Client: Which surface of the target does this binder cover? The target is a fasciclin domain protein from Candidatus Prometheoarchaeum syntrophicum, and the design is a 63-residue minibinder.

Target: MNAFNLFLEGIEAVKLTEDLKDKGPFTIIAPVEEAIRKLPEKTIFKLFHDKEVLRKVFSNHILPGKHSSFDLSHRKSIPTLEGNMIEIFQNGEKIGSANILIKDILGTNGVIHIVDNLMVPDDVFDFQV

Starting binder: SEEEKEESREALRRQESVDEIVPLALKLFGIKSEEEIKAFEREYDRAKSKEDKIEALVDFLLS

In silico complex, binder last:
Amino acid sequence: MNAFNLFLEGIEAVKLTEDLKDKGPFTIIAPVEEAIRKLPEKTIFKLFHDKEVLRKVFSNHILPGKHSSFDLSHRKSIPTLEGNMIEIFQNGEKIGSANILIKDILGTNGVIHIVDNLMVPDDVFDFQV
Amino acid sequence: SEEEKEESREALRRQESVDEIVPLALKLFGIKSEEEIKAFEREYDRAKSKEDKIEALVDFLLS
Repeated sequence: MNAFNLFLEGIEAVKLTEDLKDKGPFTIIAPVEEAIRKLPEKTIFKLFHDKEVLRKVFSNHILPGKHSSFDLSHRKSIPTLEGNMIEIFQNGEKIGSANILIKDILGTNGVIHIVDNLMVPDDVFDFQV
Repeated sequence: SEEEKEESREALRRQESVDEIVPLALKLFGIKSEEEIKAFEREYDRAKSKEDKIEALVDFLLS
């Protein structure tokens, strides 16, 4: 089915696609649909109806620069597009709260890594029911 | 480069299906012209095998 609908919807809603057209290279940390849908429905609603939260969460999934899995394995942390730092664990197999499922989908303008969890910044309020 | 293309082919071969990658490619690697996008879509829609789909997608991503 559509494995990235919510992720792409969020990226477009906060107009990150326009930044991606003008800038590069960058690394996209793309959560699978289930990574977002496993959140409580109330939490998903809050996420998509608060533009500040939506932008903070989704810009946390775009990294400046072309960072292969090899590059990630040699770092302890990496900045997001808006400057937040995300910690890298397990020799590059985990970025923030997310495990990398599929790595190194390369393009001329960047890299896509597919992950199993949504990476929520620490300064966003708790996503509880 | 041909090395990057092979790396991307290997990553995509690990997927059961690559159809879900198409919206990511179209939306996120946005330095492509409308003509290039339409050419990719025609090639991808014509593809009958997973390997042909991967080739179309890799050519689009790395062209």

Consultant: It covers a largely hydrophobic patch formed by target F4, F7, L8, L20, I28 and I112, plus the neighboring strand and loops from I102 to V111. Binder helix 2 and the following loop set L24, L28 and F29 on the patch, while helices 1 and 4 meet the stretch around target L106. Every structure and binding outcome here is a computational prediction, not a measurement.

Client: What does S8→Y/E20→D do?

Consultant: Predicted binding is reduced relative to the parent, meaning the best design so far. In that design, S8 of helix 1 hydrogen-bonds to the target L106 backbone, and E20 of helix 2 rests against target A3 and F4. The mutant cannot be placed reliably. Tyrosine may be too bulky for the serine's site, but the shorter aspartate could also contribute.

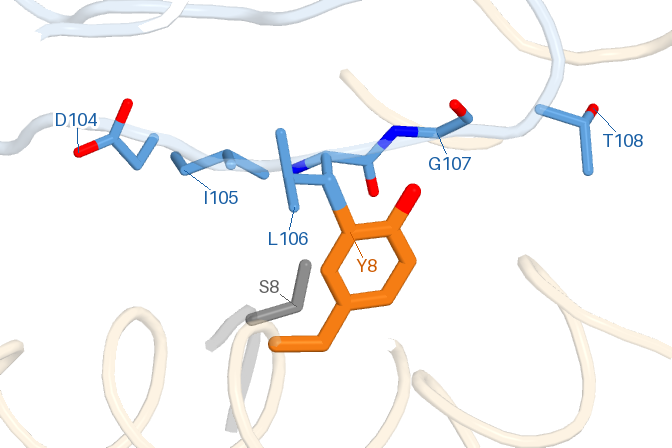
S8→Y near target I105, L106 and G107, with the old side chain gray, the new one orange and target residues blue. Throughout, dashed lines are the polar contacts of just the one model drawn; only those that persist from model to model count as bonds in the text.

Client: How about F29→W/S63→A?

Consultant: Predicted binding is about the same, so the parent stays. Binder F29 lies across target N109, G110, V111 and I112; tryptophan covers much the same ground, exchanging V111 for G107. The site apparently accepts a larger ring. The binder's terminal residue only grazes target T108 as either serine or alanine.

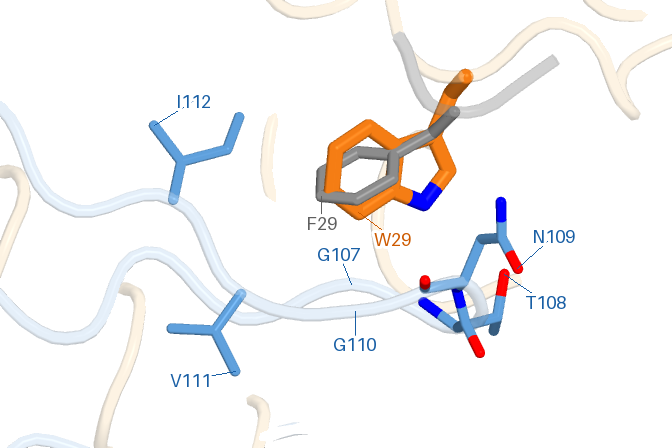
F29→W beside target G107 through I112.

Client: And F29→E/L61→Y?

Consultant: Predicted binding is far weaker, with no dependable arrangement of the complex. Glutamate would put a charge where phenylalanine covers nonpolar surface, which is probably costly. However, L61 in binder helix 4 shares a backbone hydrogen bond with target T108, and tyrosine might disturb that too.

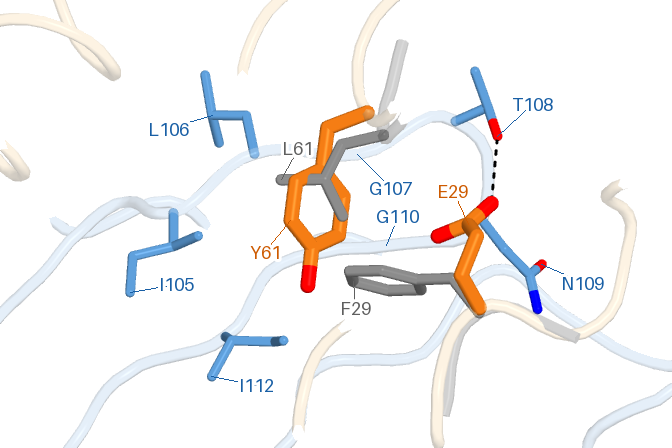
F29→E/L61→Y with target I105 through G110 and I112.

Client: What happens with K27→R/L62→Y?

Consultant: Predicted binding is essentially unchanged. On binder helix 2, arginine keeps the lysine's contact with target L8 but loses target T17 and the salt bridge to target E12. On helix 4, tyrosine still meets target L106 and G107 and adds T108. The effects may cancel, or both may be small.

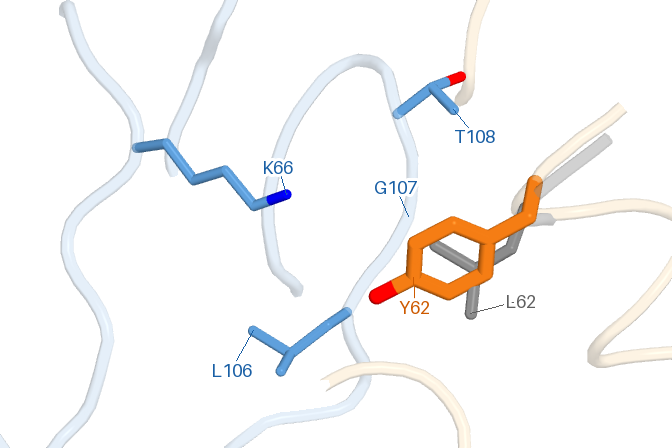
L62→Y near target K66, L106, G107 and T108.

Client: What about I31→G alone?

Consultant: Predicted binding is improved, and this mutant becomes the parent. The isoleucine, in the loop after helix 2, leans on target N109, whereas glycine merely brushes target K21. Binder A11 gains target I105, and binder K27 loses target T17. These contacts don't readily explain the gain; glycine may let the loop adopt a more comfortable backbone shape.

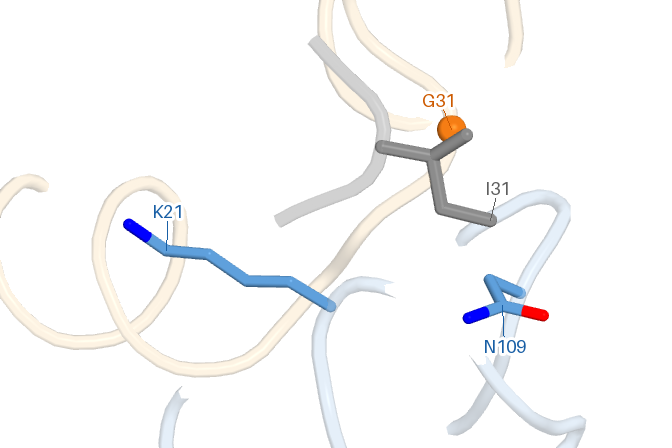
I31→G with target K21 and N109.

Client: How does L28→N/F29→I fare?

Consultant: It greatly reduces predicted binding and yields no trustworthy pose. In the parent, binder L28 nestles among target L8, L20 and I28, while binder F29 covers target N109 through I112. Polar asparagine probably suits that greasy site poorly, though losing the neighboring ring may add to the damage.

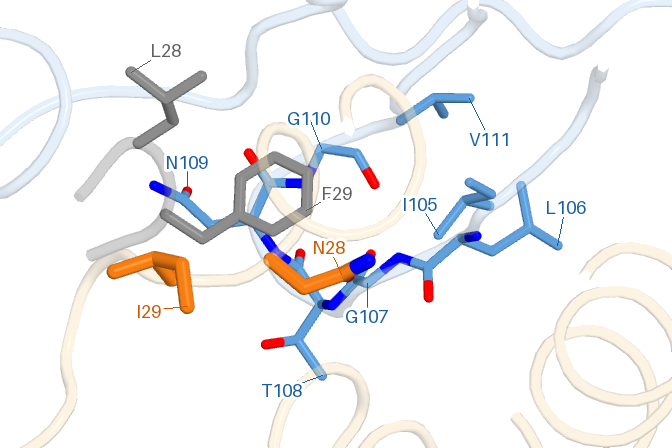
L28→N/F29→I laid onto the parent's pose, with target I105 through V111.

Client: Does L61→I make a difference?

Consultant: Predicted binding holds level, so leucine stays. The backbone hydrogen bond to target T108 survives, as it needs no particular side chain. Isoleucine adds contact with target L106 and G107, without evident benefit.

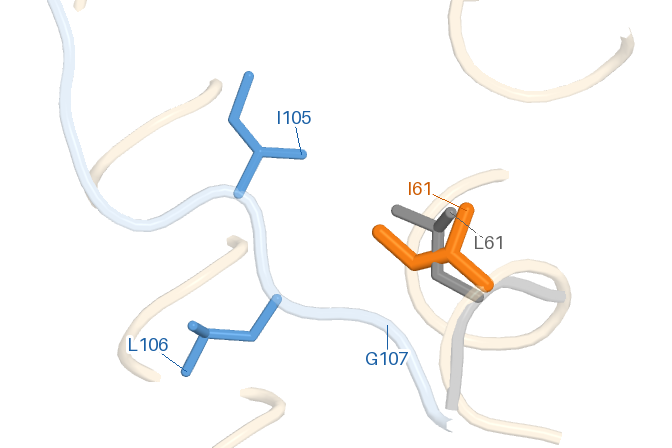
L61→I beside target I105, L106 and G107.

Client: What comes of E4→R/L28→Q?

Consultant: Predicted binding is much weaker, and the binder sits differently. Position 4, in helix 1, trades its contact with target L106 and salt bridge to target K66 for a bridge to target D104. Binder Q28 only skims target L8, T17 and K21, where leucine fits against L8, L20 and I28. That again suggests position 28 needs a hydrophobic side chain, although neither mutation is isolated.

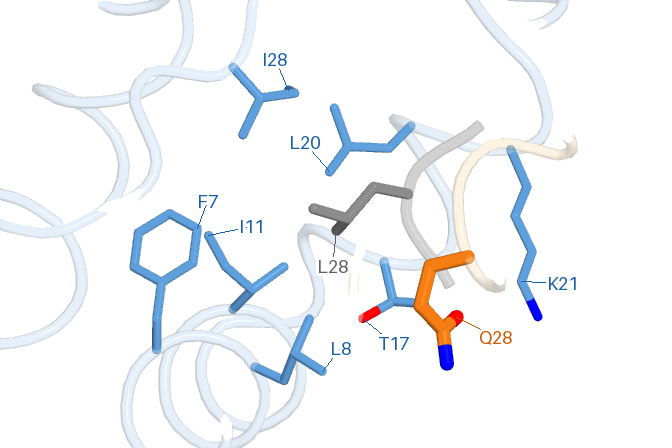
L28→Q among target L8, T17, L20, K21 and I28.

Client: And L26→R/G31→A?

Consultant: This pair weakens predicted binding. L26 on binder helix 2 lightly touches target K21, and arginine finds no stable partner. Alanine brushes that lysine just as glycine does, but binder A11 loses target I105. A loop that prefers glycine would fit both this result and I31→G, though the arginine may share the blame.

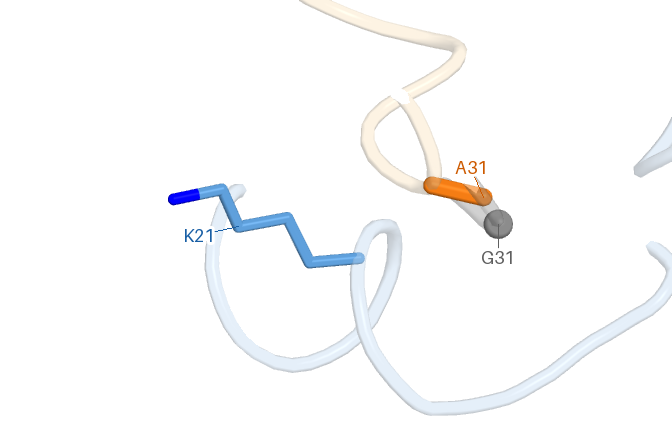
G31→A next to target K21.

Client: What does L12→Y/R14→V give?

Consultant: A large reduction in predicted binding, with no convincing placement on the target. Both positions are in helix 1, where the parent's L12 contacts target I105 and its R14 contacts target I102. Tyrosine may crowd the strand, while valine has less reach than arginine and favors helices less.

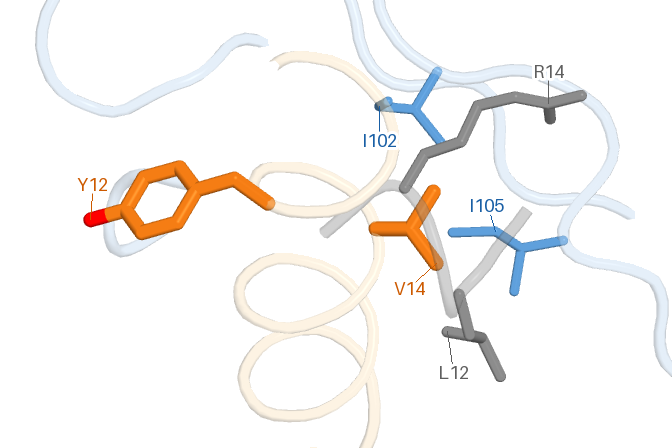
L12→Y/R14→V overlaid on the parent's pose, with target I102 and I105.

Client: How about A11→R/E16→N?

Consultant: There is little change in predicted binding. Binder A11 touches target I105; arginine instead lies against target D104 and hydrogen-bonds to its backbone. Elsewhere on helix 1, E4 loses its bridge to target K66 and E7 leaves target D104 and L106, perhaps offsetting the new bond. Loop position 16 has no lasting target contact either way.

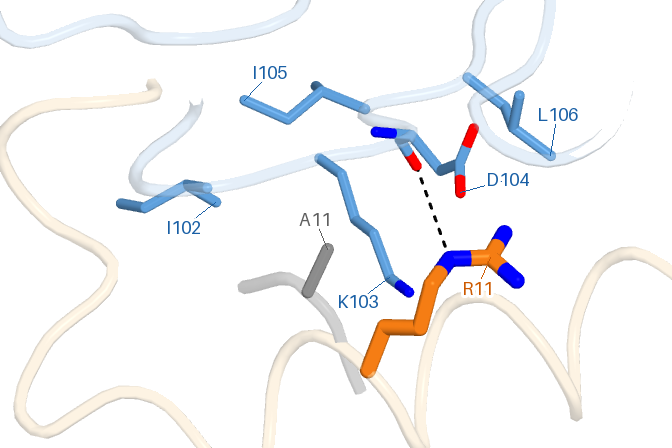
A11→R alongside target I102 through L106.

Client: What about E7→Q/A25→I?

Consultant: Predicted binding is stronger, and both mutations are carried forward. Glutamine keeps the contact with target L106 while removing a negative charge close to target D104. On helix 2, isoleucine just reaches target I112, where alanine has no steady partner, and binder L61 also gains target G107. Relief of repulsion is plausible, but the added hydrophobic bulk could matter too.

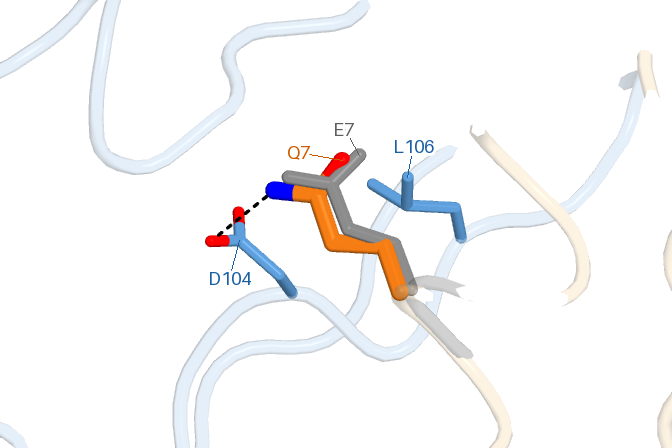
E7→Q near target D104 and L106.

Client: What is the effect of Q15→V/G30→P?

Consultant: It improves predicted binding, making this the parent. Both are loop positions. Valine sits against target I102, which glutamine only grazes, and proline settles on target N109, which glycine hardly reaches. Binder L26 loses a backbone hydrogen bond to target K21, and binder L28 loses target L20. Closer loop packing, and perhaps proline's rigidity, seem to outweigh those losses.

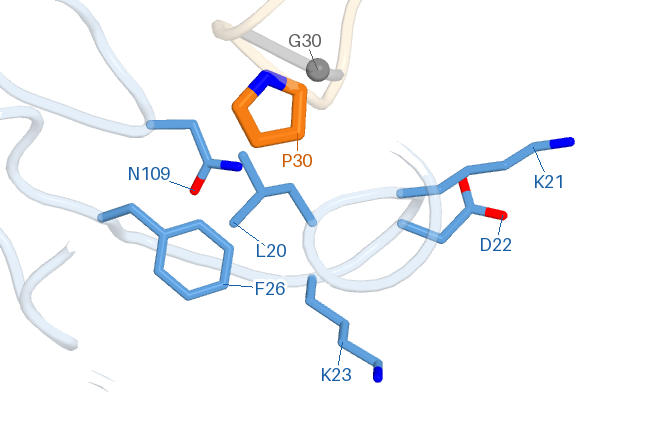
G30→P with target K21, K23, F26 and N109.

Client: And L62→N?

Consultant: Predicted binding is roughly unchanged, and leucine is retained. Asparagine makes only glancing contact with target L106, G107 and T108, where leucine rests on the first two. Since tyrosine is also tolerated, this side chain probably contributes little.

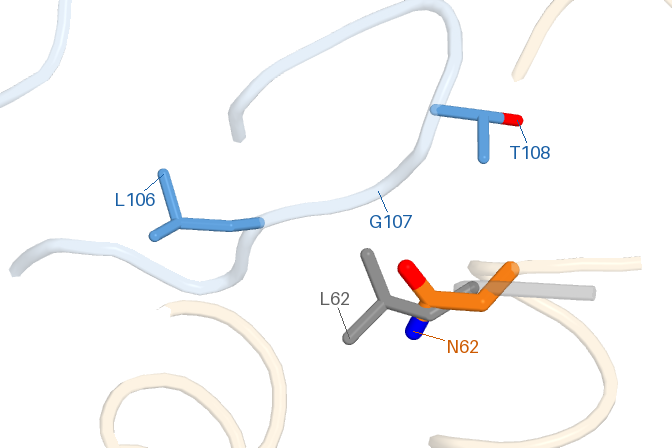
L62→N beside target L106, G107 and T108.

Client: How does E4→R/K32→Y turn out?

Consultant: Predicted binding is improved, and the parent takes both. Arginine stays on target L106 but gives up the bridge to target K66. In the binder loop, tyrosine leans on target N109, whereas lysine scarcely meets target T108. Binder E20, P23 and L28 gain target F4, L8 and L20 respectively, though some other contacts lapse. Helix 2 may be better seated. The result also points to L28→Q as the likelier problem in E4→R/L28→Q.

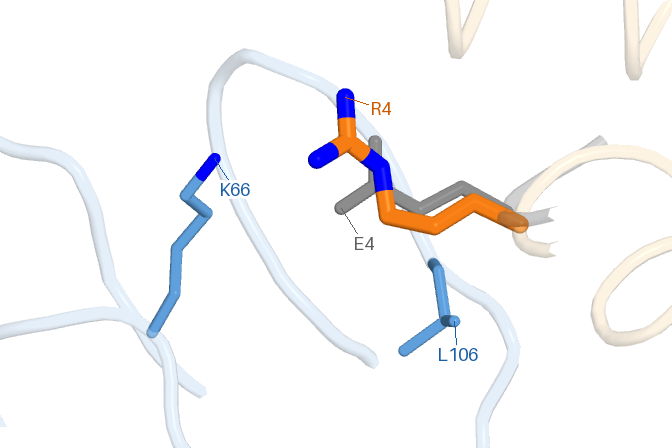
E4→R near target K66 and L106.

Client: What does Q7→R do?

Consultant: It leaves predicted binding about where it is. Arginine keeps target L106 and forms a salt bridge with target D104, but also approaches the positive target K103. Attraction and repulsion may balance, and glutamine stays.

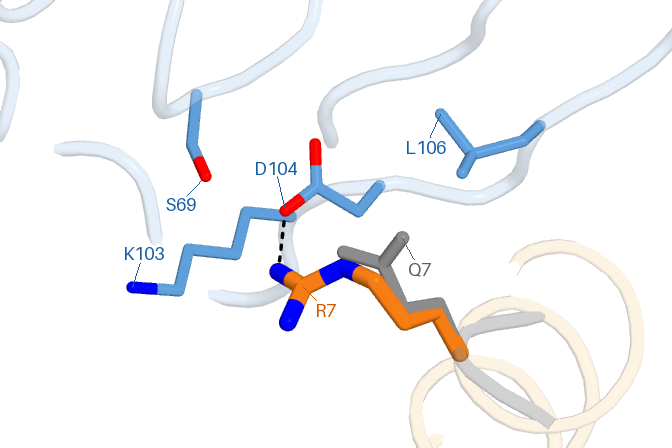
Q7→R with target K103, D104 and L106.

Client: How about L24→V/F29→M?

Consultant: Predicted binding is similar to the parent's. Valine holds target F4 and L8 but loses the leucine's reach to F7, A30 and I112. Methionine keeps target G110, V111 and I112, dropping I28 and N109. Both remain hydrophobic, and their neighbors may compensate: binder I21 gains target F4 and I105, and binder L28 gains target F7.

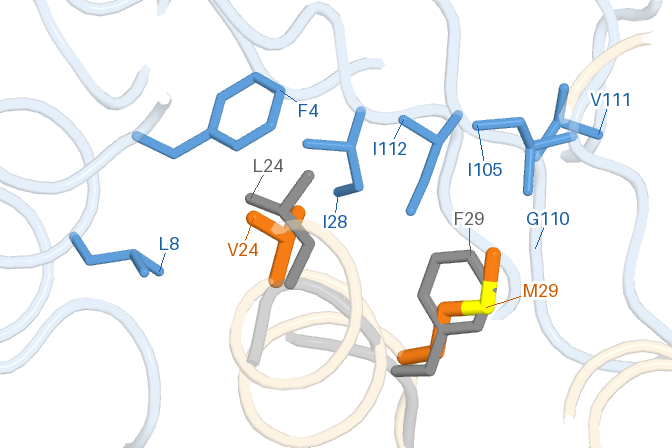
L24→V/F29→M against target F4, L8, I28 and G110 through I112.

Client: What does L61→I do in the current parent?

Consultant: Once again, predicted binding is effectively unchanged. Either residue touches target G107 and keeps the backbone hydrogen bonding to target T108, suggesting that backbone placement matters more here than side-chain branching.

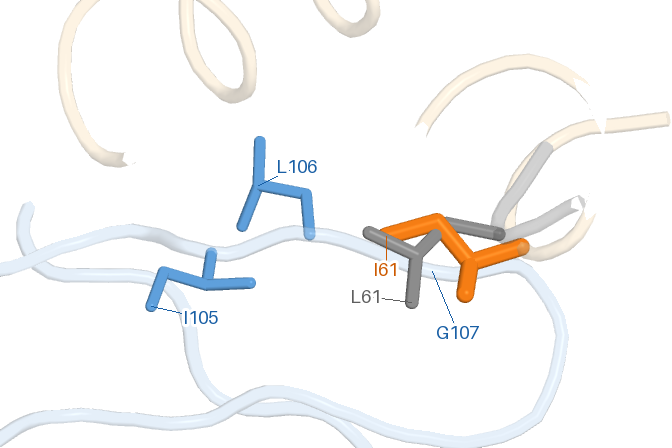
L61→I near target I105, L106 and G107.

Client: And L12→W/F29→L?

Consultant: Predicted binding is sharply reduced. Tryptophan still meets target I105, but binder R4, Q7 and S8 all lose target L106, including the serine's hydrogen bond. Leucine at 29 keeps the same target residues as the tolerated methionine. The likelier cause is therefore bulk at position 12 displacing helix 1, which also fits the L12→Y mutant, though neither change occurs alone.

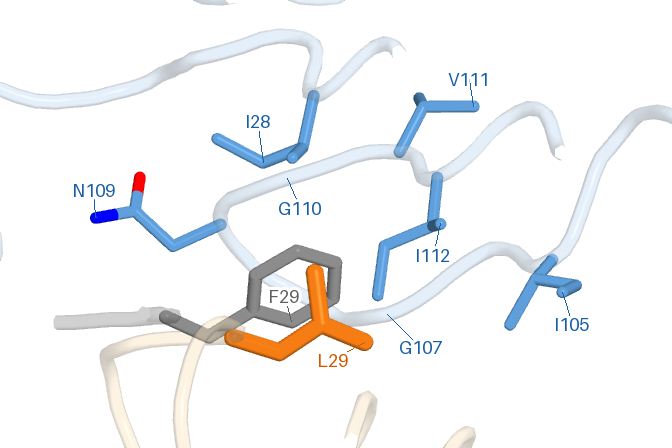
F29→L among target I28, N109, G110, V111 and I112.

Client: Which design is best overall?

Consultant: The one carrying E4→R/E7→Q/Q15→V/A25→I/G30→P/I31→G/K32→Y. Its predicted binding is far stronger than the starting design's, and its interface is modelled with confidence.

Final binder: SEERKEQSREALRRVESVDEIVPLILKLFPGYSEEEIKAFEREYDRAKSKEDKIEALVDFLLS

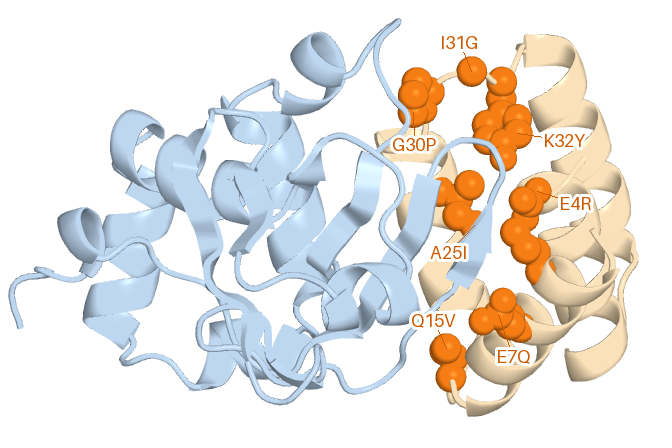
The whole final complex, with the target pale blue, the binder pale orange and side chains that differ from the start as orange spheres.

Client: So what does this target want from a binder?

Consultant: The predictions favor hydrophobic side chains at binder 24, 28 and 29, covering target F4, L8, I28 and I112. Size has some latitude, with valine tolerated at 24 and tryptophan or methionine at 29. Along target I102 to L106, they favor a closely fitting helix 1 and adjoining loop, with binder S8 for the hydrogen bond, L12 and V15 for packing, and no negative charge at 7. They also favor P30, G31 and Y32 in the binder loop near target N109, while binder 61 keeps its backbone bond to target T108 and position 62 is permissive.

They argue against polar residues at binder 28, charge at 29 and large aromatics at 8 or 12, and new salt bridges bring no clear gain. Most of these preferences are inferred from paired mutations; among the improvements, only glycine at 31 is isolated.